Side-chain replacements in a nanobody against a Pseudomonas DUF1652 protein

The site on this DUF1652 domain-containing protein from Pseudomonas posed a mixed chemical problem. A largely aliphatic strand lay beside helices bearing both nonpolar and charged side chains, so a binder had to cover greasy surface without stranding polar groups away from water. All structures and outcomes here were computed, and none came from measurement.

Target sequence: MELCRNVESAFLPLRCACRIPDGRFMTIQILAEGSDNVELTVVGIDIGNLGDAQRINQLVSDICFDYELARDGDDTSPTGYSPNLLHR

Starting nanobody: QVQLVESGGGLVQAGGSLRLSCAASERTFSIGAMGWFRQAPGKEREFVAAISWNIDNTDYADSVKGRFTISRDNNKNTISLQMNSLKPEDTAVYYCAAVRRLFAAIRPEEYDHWGQGTQVTVSS

Numbering ran sequentially along each chain, without an antibody scheme, and residues belong to the binder unless assigned to the target. Initially, I31 in CDR1 lay against target D62 and I63, N54 in CDR2 hydrogen-bonded to the backbone of target V43, and CDR3 reached both strand and helix. Each step was compared with the baseline, the best design up to that point.

Step 1. The replacements were D to N at position 59 in CDR2 and R to F at position 101 in CDR3. The original residues formed salt bridges with target R88 and D66, respectively. Set against the baseline, the variant was predicted to be a far weaker binder. No reliable pose emerged. Removing two charge pairs at once was a plausible cause, although their separate costs were unknown.

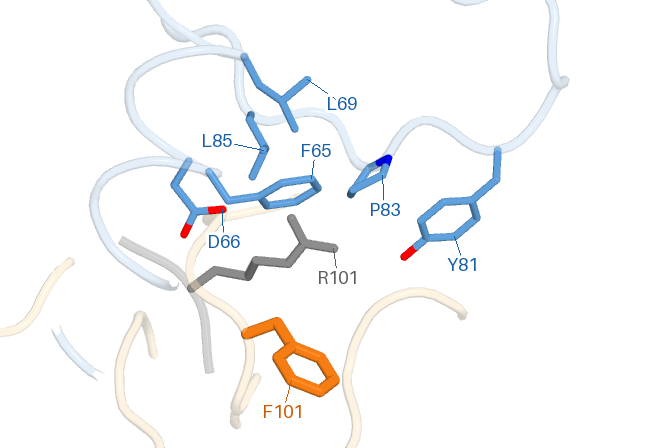
R to F at position 101, overlaid on the earlier pose near target F65, D66 and L69, with the old side chain gray, the new one orange and target residues blue. In every panel, a dashed line is a polar contact in that particular model; only those that persist from model to model count as bonds in the text.

Step 2. S to G at position 30 altered a CDR1 residue that only grazed target I45, N49 and L59. Given this replacement, binding was expected to improve, and the variant became the baseline. G30 still brushed target I45 and L59, while R107 gained contact with target P78. Glycine's small size or backbone freedom may have let the loop settle more comfortably.

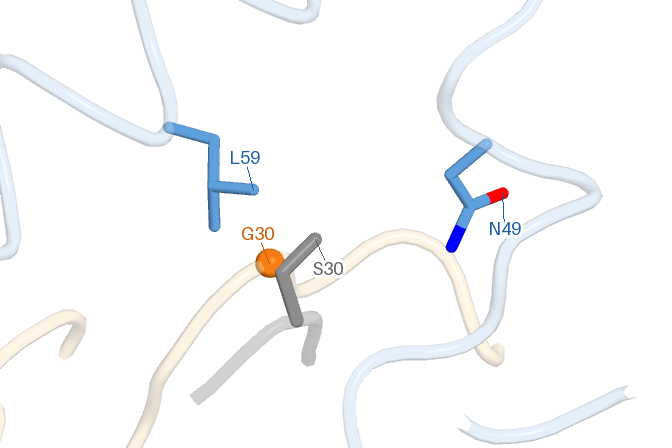
S to G at position 30, beside target N49 and L59.

Step 3. N to R at position 57 accompanied A to T at position 105. The old residues lightly touched target L85 and T79, respectively. The computed verdict was an improved binder, and both replacements were carried forward. R57 rested on target P83, whereas T105 stayed marginal. Elsewhere, F29 gained packing against target N49 and L50, and D59 against target Y81, while E110 lost its packing on target T79. Arginine's reach may have helped, but neither replacement was tested alone.

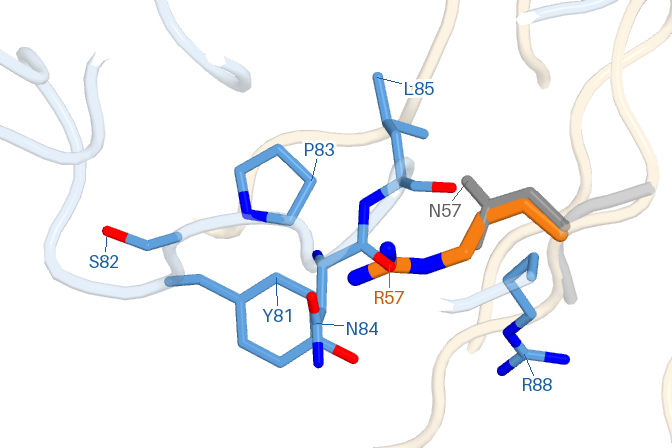
N to R at position 57, near target Y81, P83 and L85.

Step 4. F to S at position 29 was paired with E to Y at position 110. F29 nestled among target N49, L50, R55, Q58 and L59, while E110 skimmed target P78. The variant's predicted grip loosened, and it was set aside. S29 kept only a faint contact with target N49, although Y110 packed against target P78. That gain probably could not repay the loss of the phenyl ring's broad footprint.

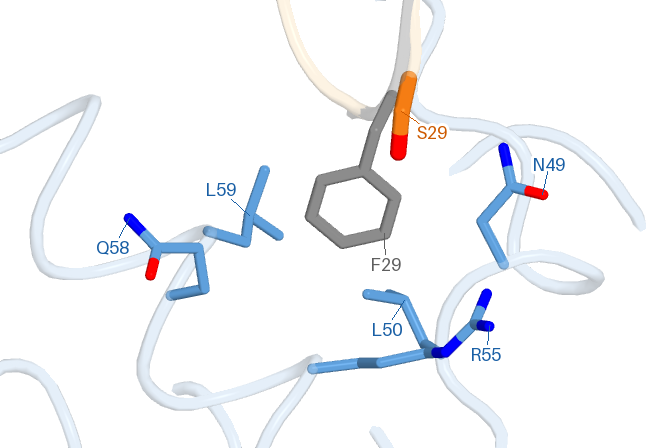
F to S at position 29, among target N49, L50, R55, Q58 and L59.

Step 5. The sole replacement was L to V at position 102. The leucine lay against target V42 and D66, and its backbone hydrogen-bonded to the latter. The prediction flagged the variant as probably far looser than the baseline. Valine kept both contacts with target D66 but no longer packed on target V42, which N54 now contacted. R101 lost its salt bridge, and F29 its contact with target Q58. Valine was apparently too short to span strand and helix.

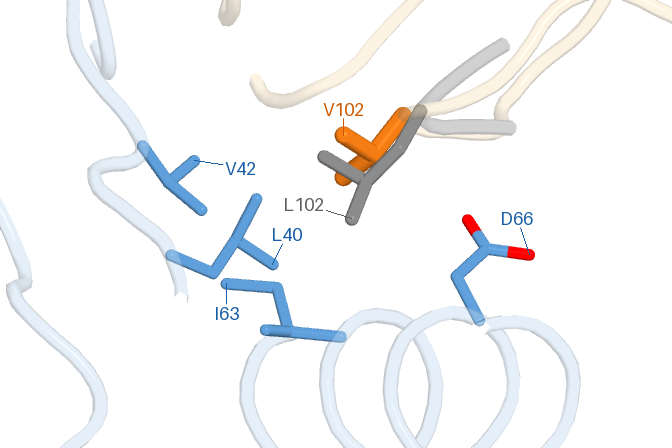
L to V at position 102, with target L40, V42, I63 and D66.

Step 6. This step combined F to D at position 29, I to M at position 55 and R to Y at position 101. F29 occupied the patch around target L50 and L59, I55 touched target V42, and R101 paired with target D66. As modeled, the combination appeared to impair binding severely. The nanobody could not be placed with confidence. Likely liabilities were a carboxylate facing leucines and the loss of a salt bridge, while methionine's effect remained unresolved.

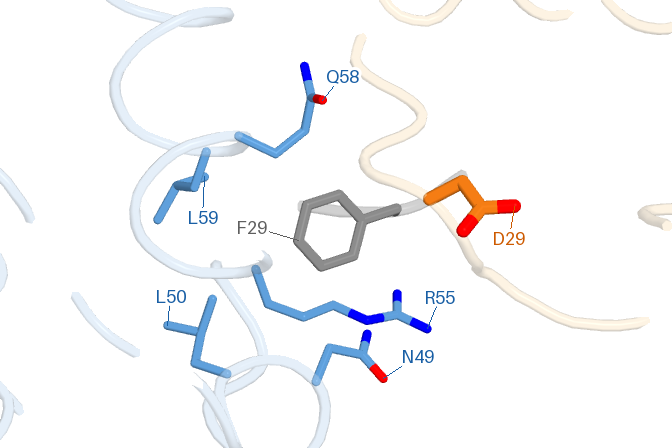
F to D at position 29, superimposed on the earlier pose near target L50, R55 and L59.

Step 7. G to Y at position 30 replaced a residue in slight contact with target G44, I45 and L59. Relative to the baseline, this variant was a much weaker predicted binder. Y30 packed against target L59, but the pose shifted and F29 came away from target L50, R55 and Q58. The added ring seemingly won its own contact by displacing a more useful neighbor.

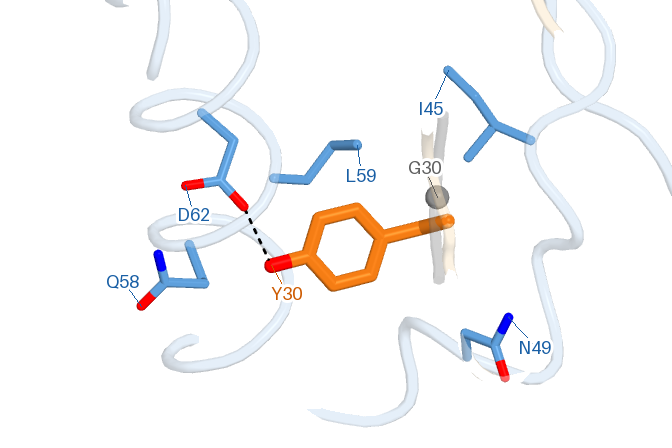
G to Y at position 30, near target I45, Q58 and L59.

Step 8. R to K at position 100 came with F to Y at position 103. R100 formed a salt bridge with target D62, and F103 lay on target D66, P83 and L85. With these replacements, diminished binding was expected. K100 found no steady partner, and Y103 packed against target D66 and A70. The pose moved, taking D59 and I106 off target Y81. Lysine may have lacked arginine's reach and hydrogen-bonding geometry, although the new hydroxyl could also have contributed.

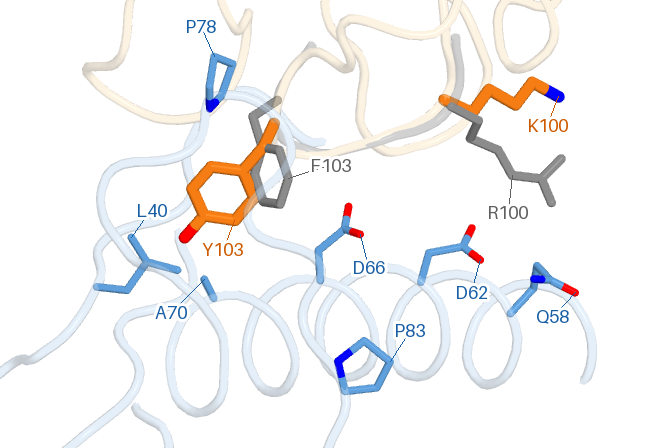
F to Y at position 103 and R to K at position 100, with target D62, D66, A70 and P83.

Step 9. The replacements were G to S at position 30, F to Y at position 103 and I to T at position 106. G30 grazed target G44, I45 and L59, F103 covered target D66, P83 and L85, and I106 met target Y81. The modeled verdict was a greatly impaired binder. In a shifted pose, S30 made only glancing contacts, Y103 met target D66, A70 and Y81, and T106 packed against target L86 and bonded to its backbone. F29 lost target N49, L50 and R55, which perhaps outweighed those gains.

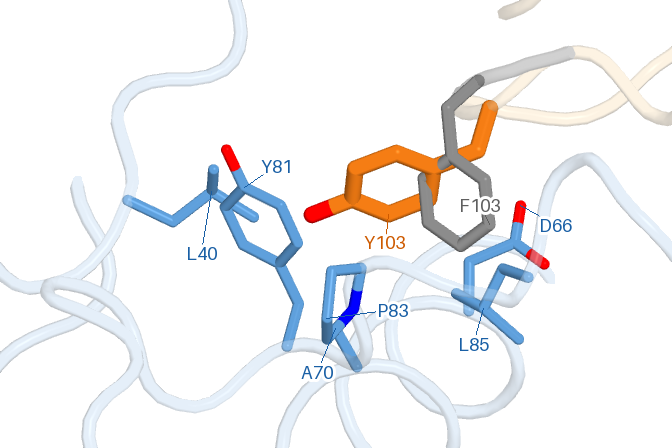
F to Y at position 103, near target D66, A70, Y81 and L85.

Step 10. R to T at position 57 was joined by E to D at position 110. R57 rested on target P83, and E110 scarcely reached target P78. The computed grip on the target slackened, so the baseline stood. Neither shorter residue held a steady contact. As the pose shifted, F103 gained target Y81, but F29 lost target L50, R55 and Q58. One or both longer side chains may have helped orient the nanobody.

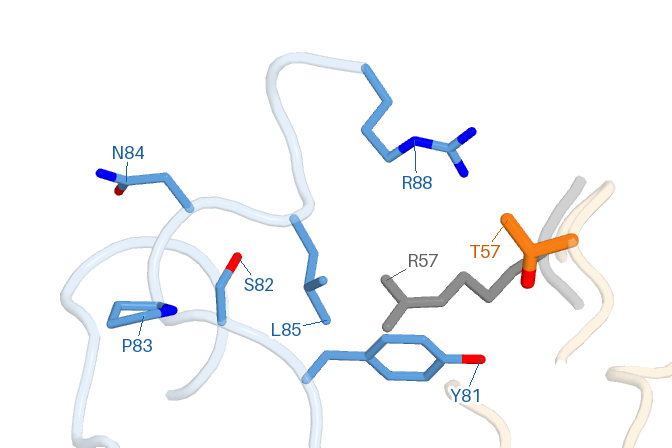
R to T at position 57, beside target Y81, P83 and L85.

Step 11. R to Y at position 100 and E to N at position 110 changed the salt-bridge partner of target D62 and a residue bordering target P78. This variant was flagged in prediction as probably looser than the baseline. Y100 had no stable contact, N110 remained peripheral, and F29 lost target Q58. The missing charge pair was the likeliest explanation, though it was not isolated.

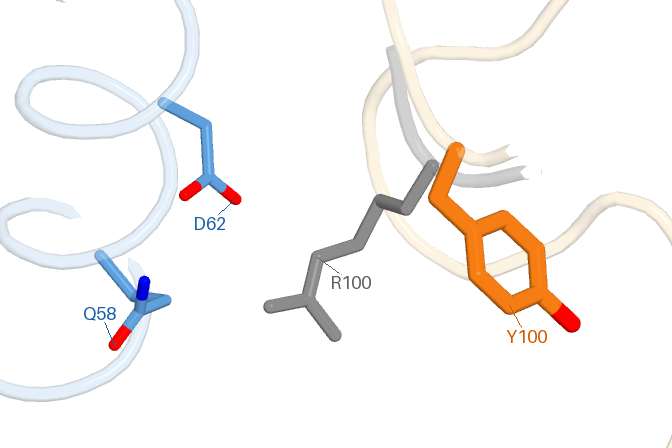
R to Y at position 100, with target Q58 and D62.

Step 12. This step combined A to T at position 33, F to M at position 103 and I to T at position 106. A33 had no steady contact, F103 lay against target D66, P83 and L85, and I106 touched target Y81. The modeled combination appeared to enhance binding, and all three replacements entered the baseline. M103 packed only on target L85, and neither threonine steadily engaged the target. R101 gained target F65, while D59 lost target Y81. These contacts did not clearly explain the improvement, and no single replacement could be credited.

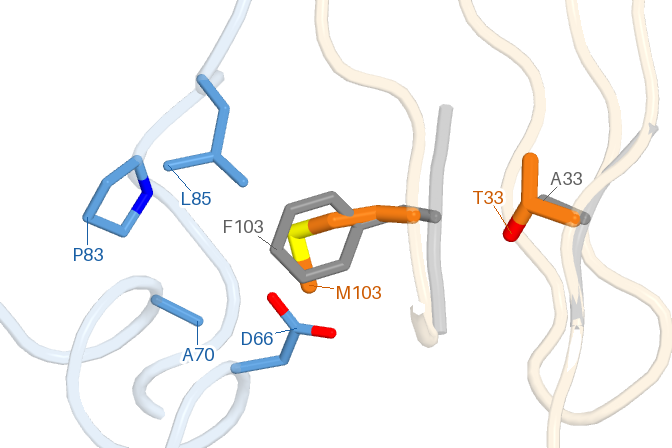
F to M at position 103 and A to T at position 33, with target D66, A70, P83 and L85.

Step 13. R to N at position 100 accompanied L to V at position 102. R100 packed and paired with target D62, while L102 sat against target V42, I63 and D66. Compared with the baseline, the variant was predicted to bind far more weakly. No dependable arrangement of the complex was found. Shortening both residues probably removed a charge pair and nonpolar packing together.

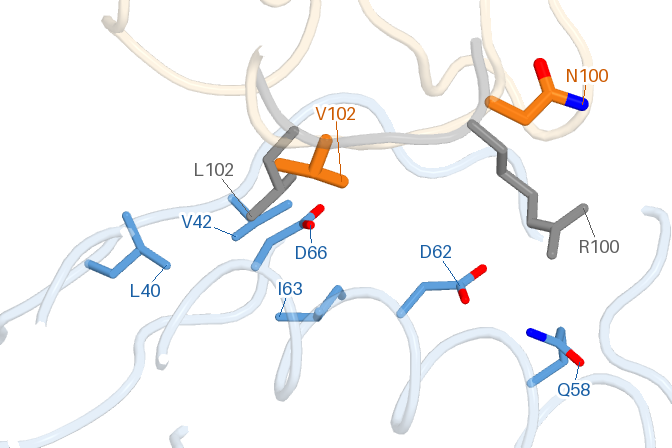
L to V at position 102 and R to N at position 100, near target V42, D62, I63 and D66.

Step 14. R to H at position 100 was made alone, at the residue salt-bridged to target D62. Given this change, sharply diminished binding was expected. H100 only brushed that aspartate, the pose shifted, and F29 lost target L50, Q58 and L59. Histidine, being shorter and mostly uncharged at neutral pH, presumably could not sustain a pairing that also helped keep CDR1 in place.

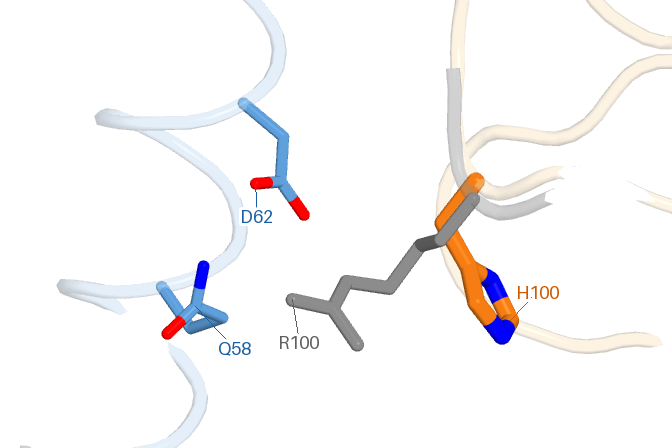
R to H at position 100, beside target Q58 and D62.

Step 15. L to V at position 102 was tried alone on the current baseline, where leucine contacted target V42, I63 and D66. The predicted verdict was a severely impaired binder. Its placement was uncertain, so no new contacts could be assigned. In agreement with step 5, hydrophobicity alone seemed insufficient without leucine's length and shape.

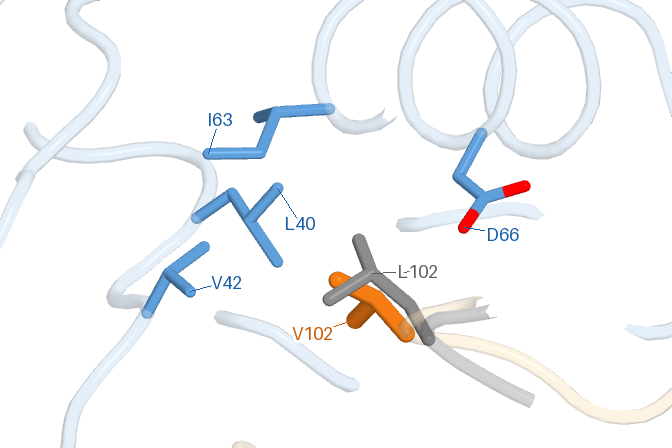
L to V at position 102, among target L40, V42, I63 and D66.

Step 16. M to P at position 103 replaced the residue lying on target L85. The variant's modeled grip loosened greatly. No trustworthy pose was obtained. Proline lacks an amide hydrogen and constrains the backbone, so it may have distorted the loop where neighboring L102 bonded to target D66.

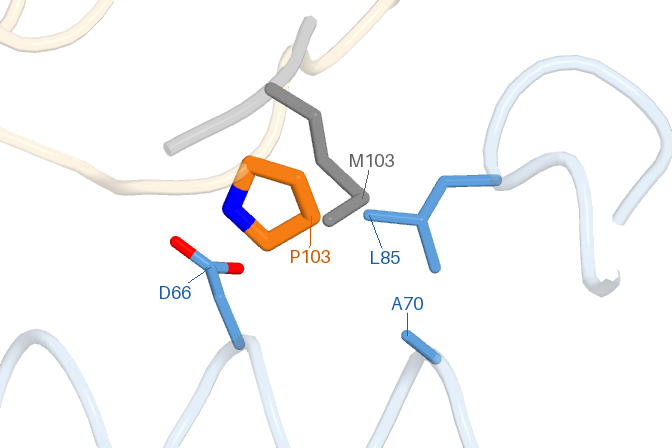
M to P at position 103, laid over the earlier pose near target D66, A70 and L85.

Step 17. The replacements were F to Q at position 29, G to Q at position 30 and L to R at position 102. F29 covered the patch around target L50 and L59, G30 skirted target G44, I45 and L59, and L102 met target V42, I63 and D66. The calculation flagged this variant as probably much looser than the baseline. It yielded no convincing pose. Polar groups at two packing positions, and added bulk at position 30, could each have been responsible.

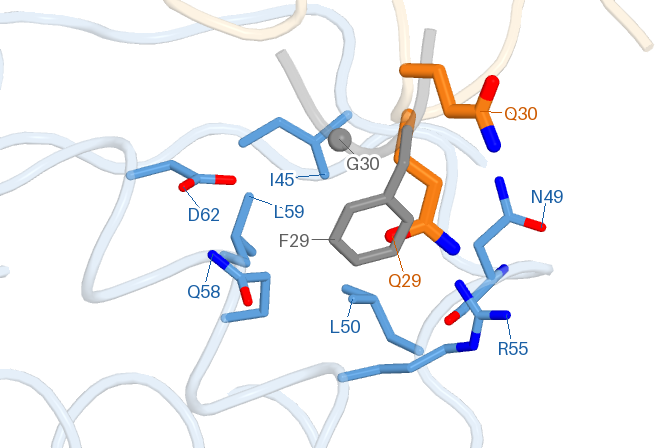
F to Q at position 29 and G to Q at position 30, overlaid on the earlier pose near target I45, L50 and L59.

Step 18. F to M at position 29 was paired with M to L at position 103. F29 contacted target N49, L50, R55, Q58 and L59, and M103 contacted target L85. When modeled, the pair appeared to weaken binding greatly. M29 merely grazed target N49, while L103 packed against target D66 and formed a backbone hydrogen bond to it. A flexible nonpolar chain seemed a poor substitute for the flat ring, though leaving target L85 may also have mattered.

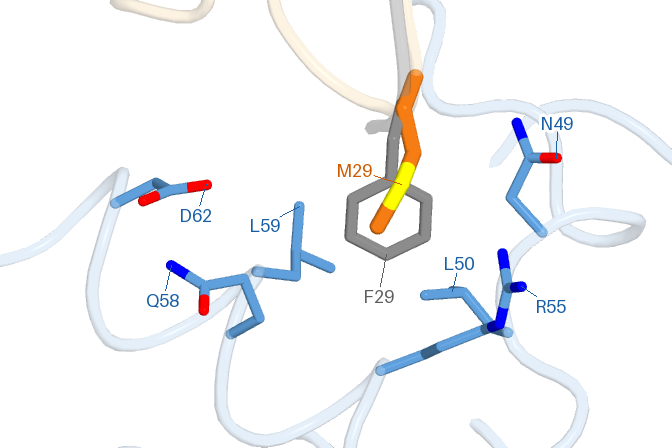
F to M at position 29, with target N49, L50, R55, Q58 and L59.

Step 19. This step combined F to E at position 29, D to Y at position 59 and L to T at position 102. F29 lay in its patch around target L50, D59 had no steady partner, and L102 touched target V42, I63 and D66. Against the baseline, the variant was a far weaker predicted binder. Its pose could not be established. Making two hydrophobic anchors polar was the probable cause, with the tyrosine's share unknown.

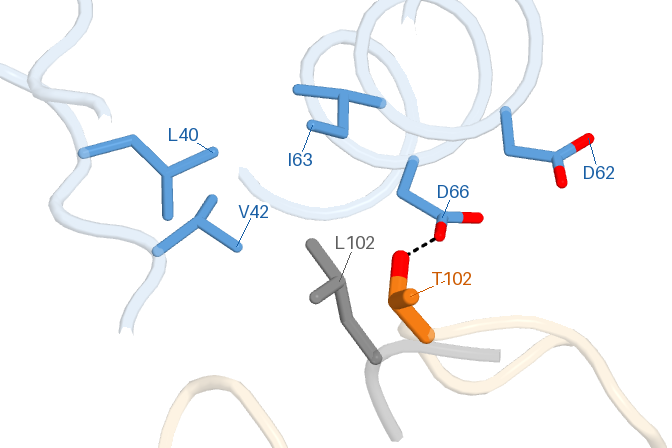
L to T at position 102, near target V42, I63 and D66.

The best design was that of step 12, predicted to bind far better than the start. It carried S to G at position 30, A to T at position 33, N to R at position 57, F to M at position 103, A to T at position 105 and I to T at position 106. Its interface was modeled with confidence.

Final sequence: QVQLVESGGGLVQAGGSLRLSCAASERTFGIGTMGWFRQAPGKEREFVAAISWNIDRTDYADSVKGRFTISRDNNKNTISLQMNSLKPEDTAVYYCAAVRRLMATTRPEEYDHWGQGTQVTVSS

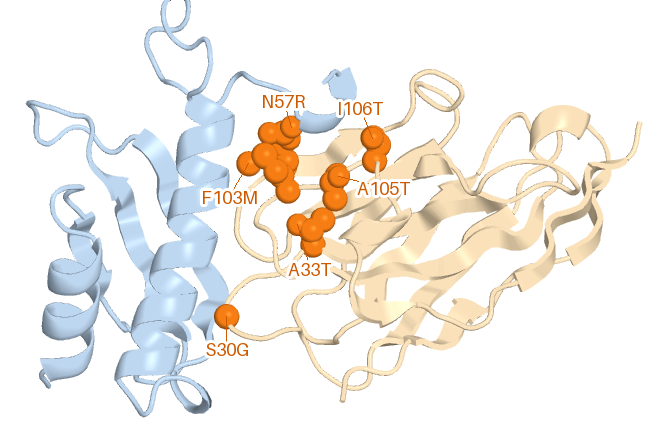
The final complex, with the target pale blue, the binder pale orange and side chains differing from the start as orange spheres.

Overall, the predictions favored hydrophobic anchors of particular shapes, together with arginines facing the target's acidic helix. The anchors were phenylalanine at position 29, spread over target N49, L50, R55, Q58 and L59, and leucine at position 102, spanning target V42, I63 and D66. Arginine at position 100 paired with target D62, and arginine at position 101 with target D66, although the latter was never replaced alone. I31 on the helix and N54 and I55 along the strand completed the interface. Glycine was preferred at position 30, while arginine at position 57 and methionine at position 103 were favored only within combined changes. The predictions argued against bulk at position 30, proline at position 103, shorter or polar residues at position 102, and giving up the ring at position 29 or either salt-bridging arginine.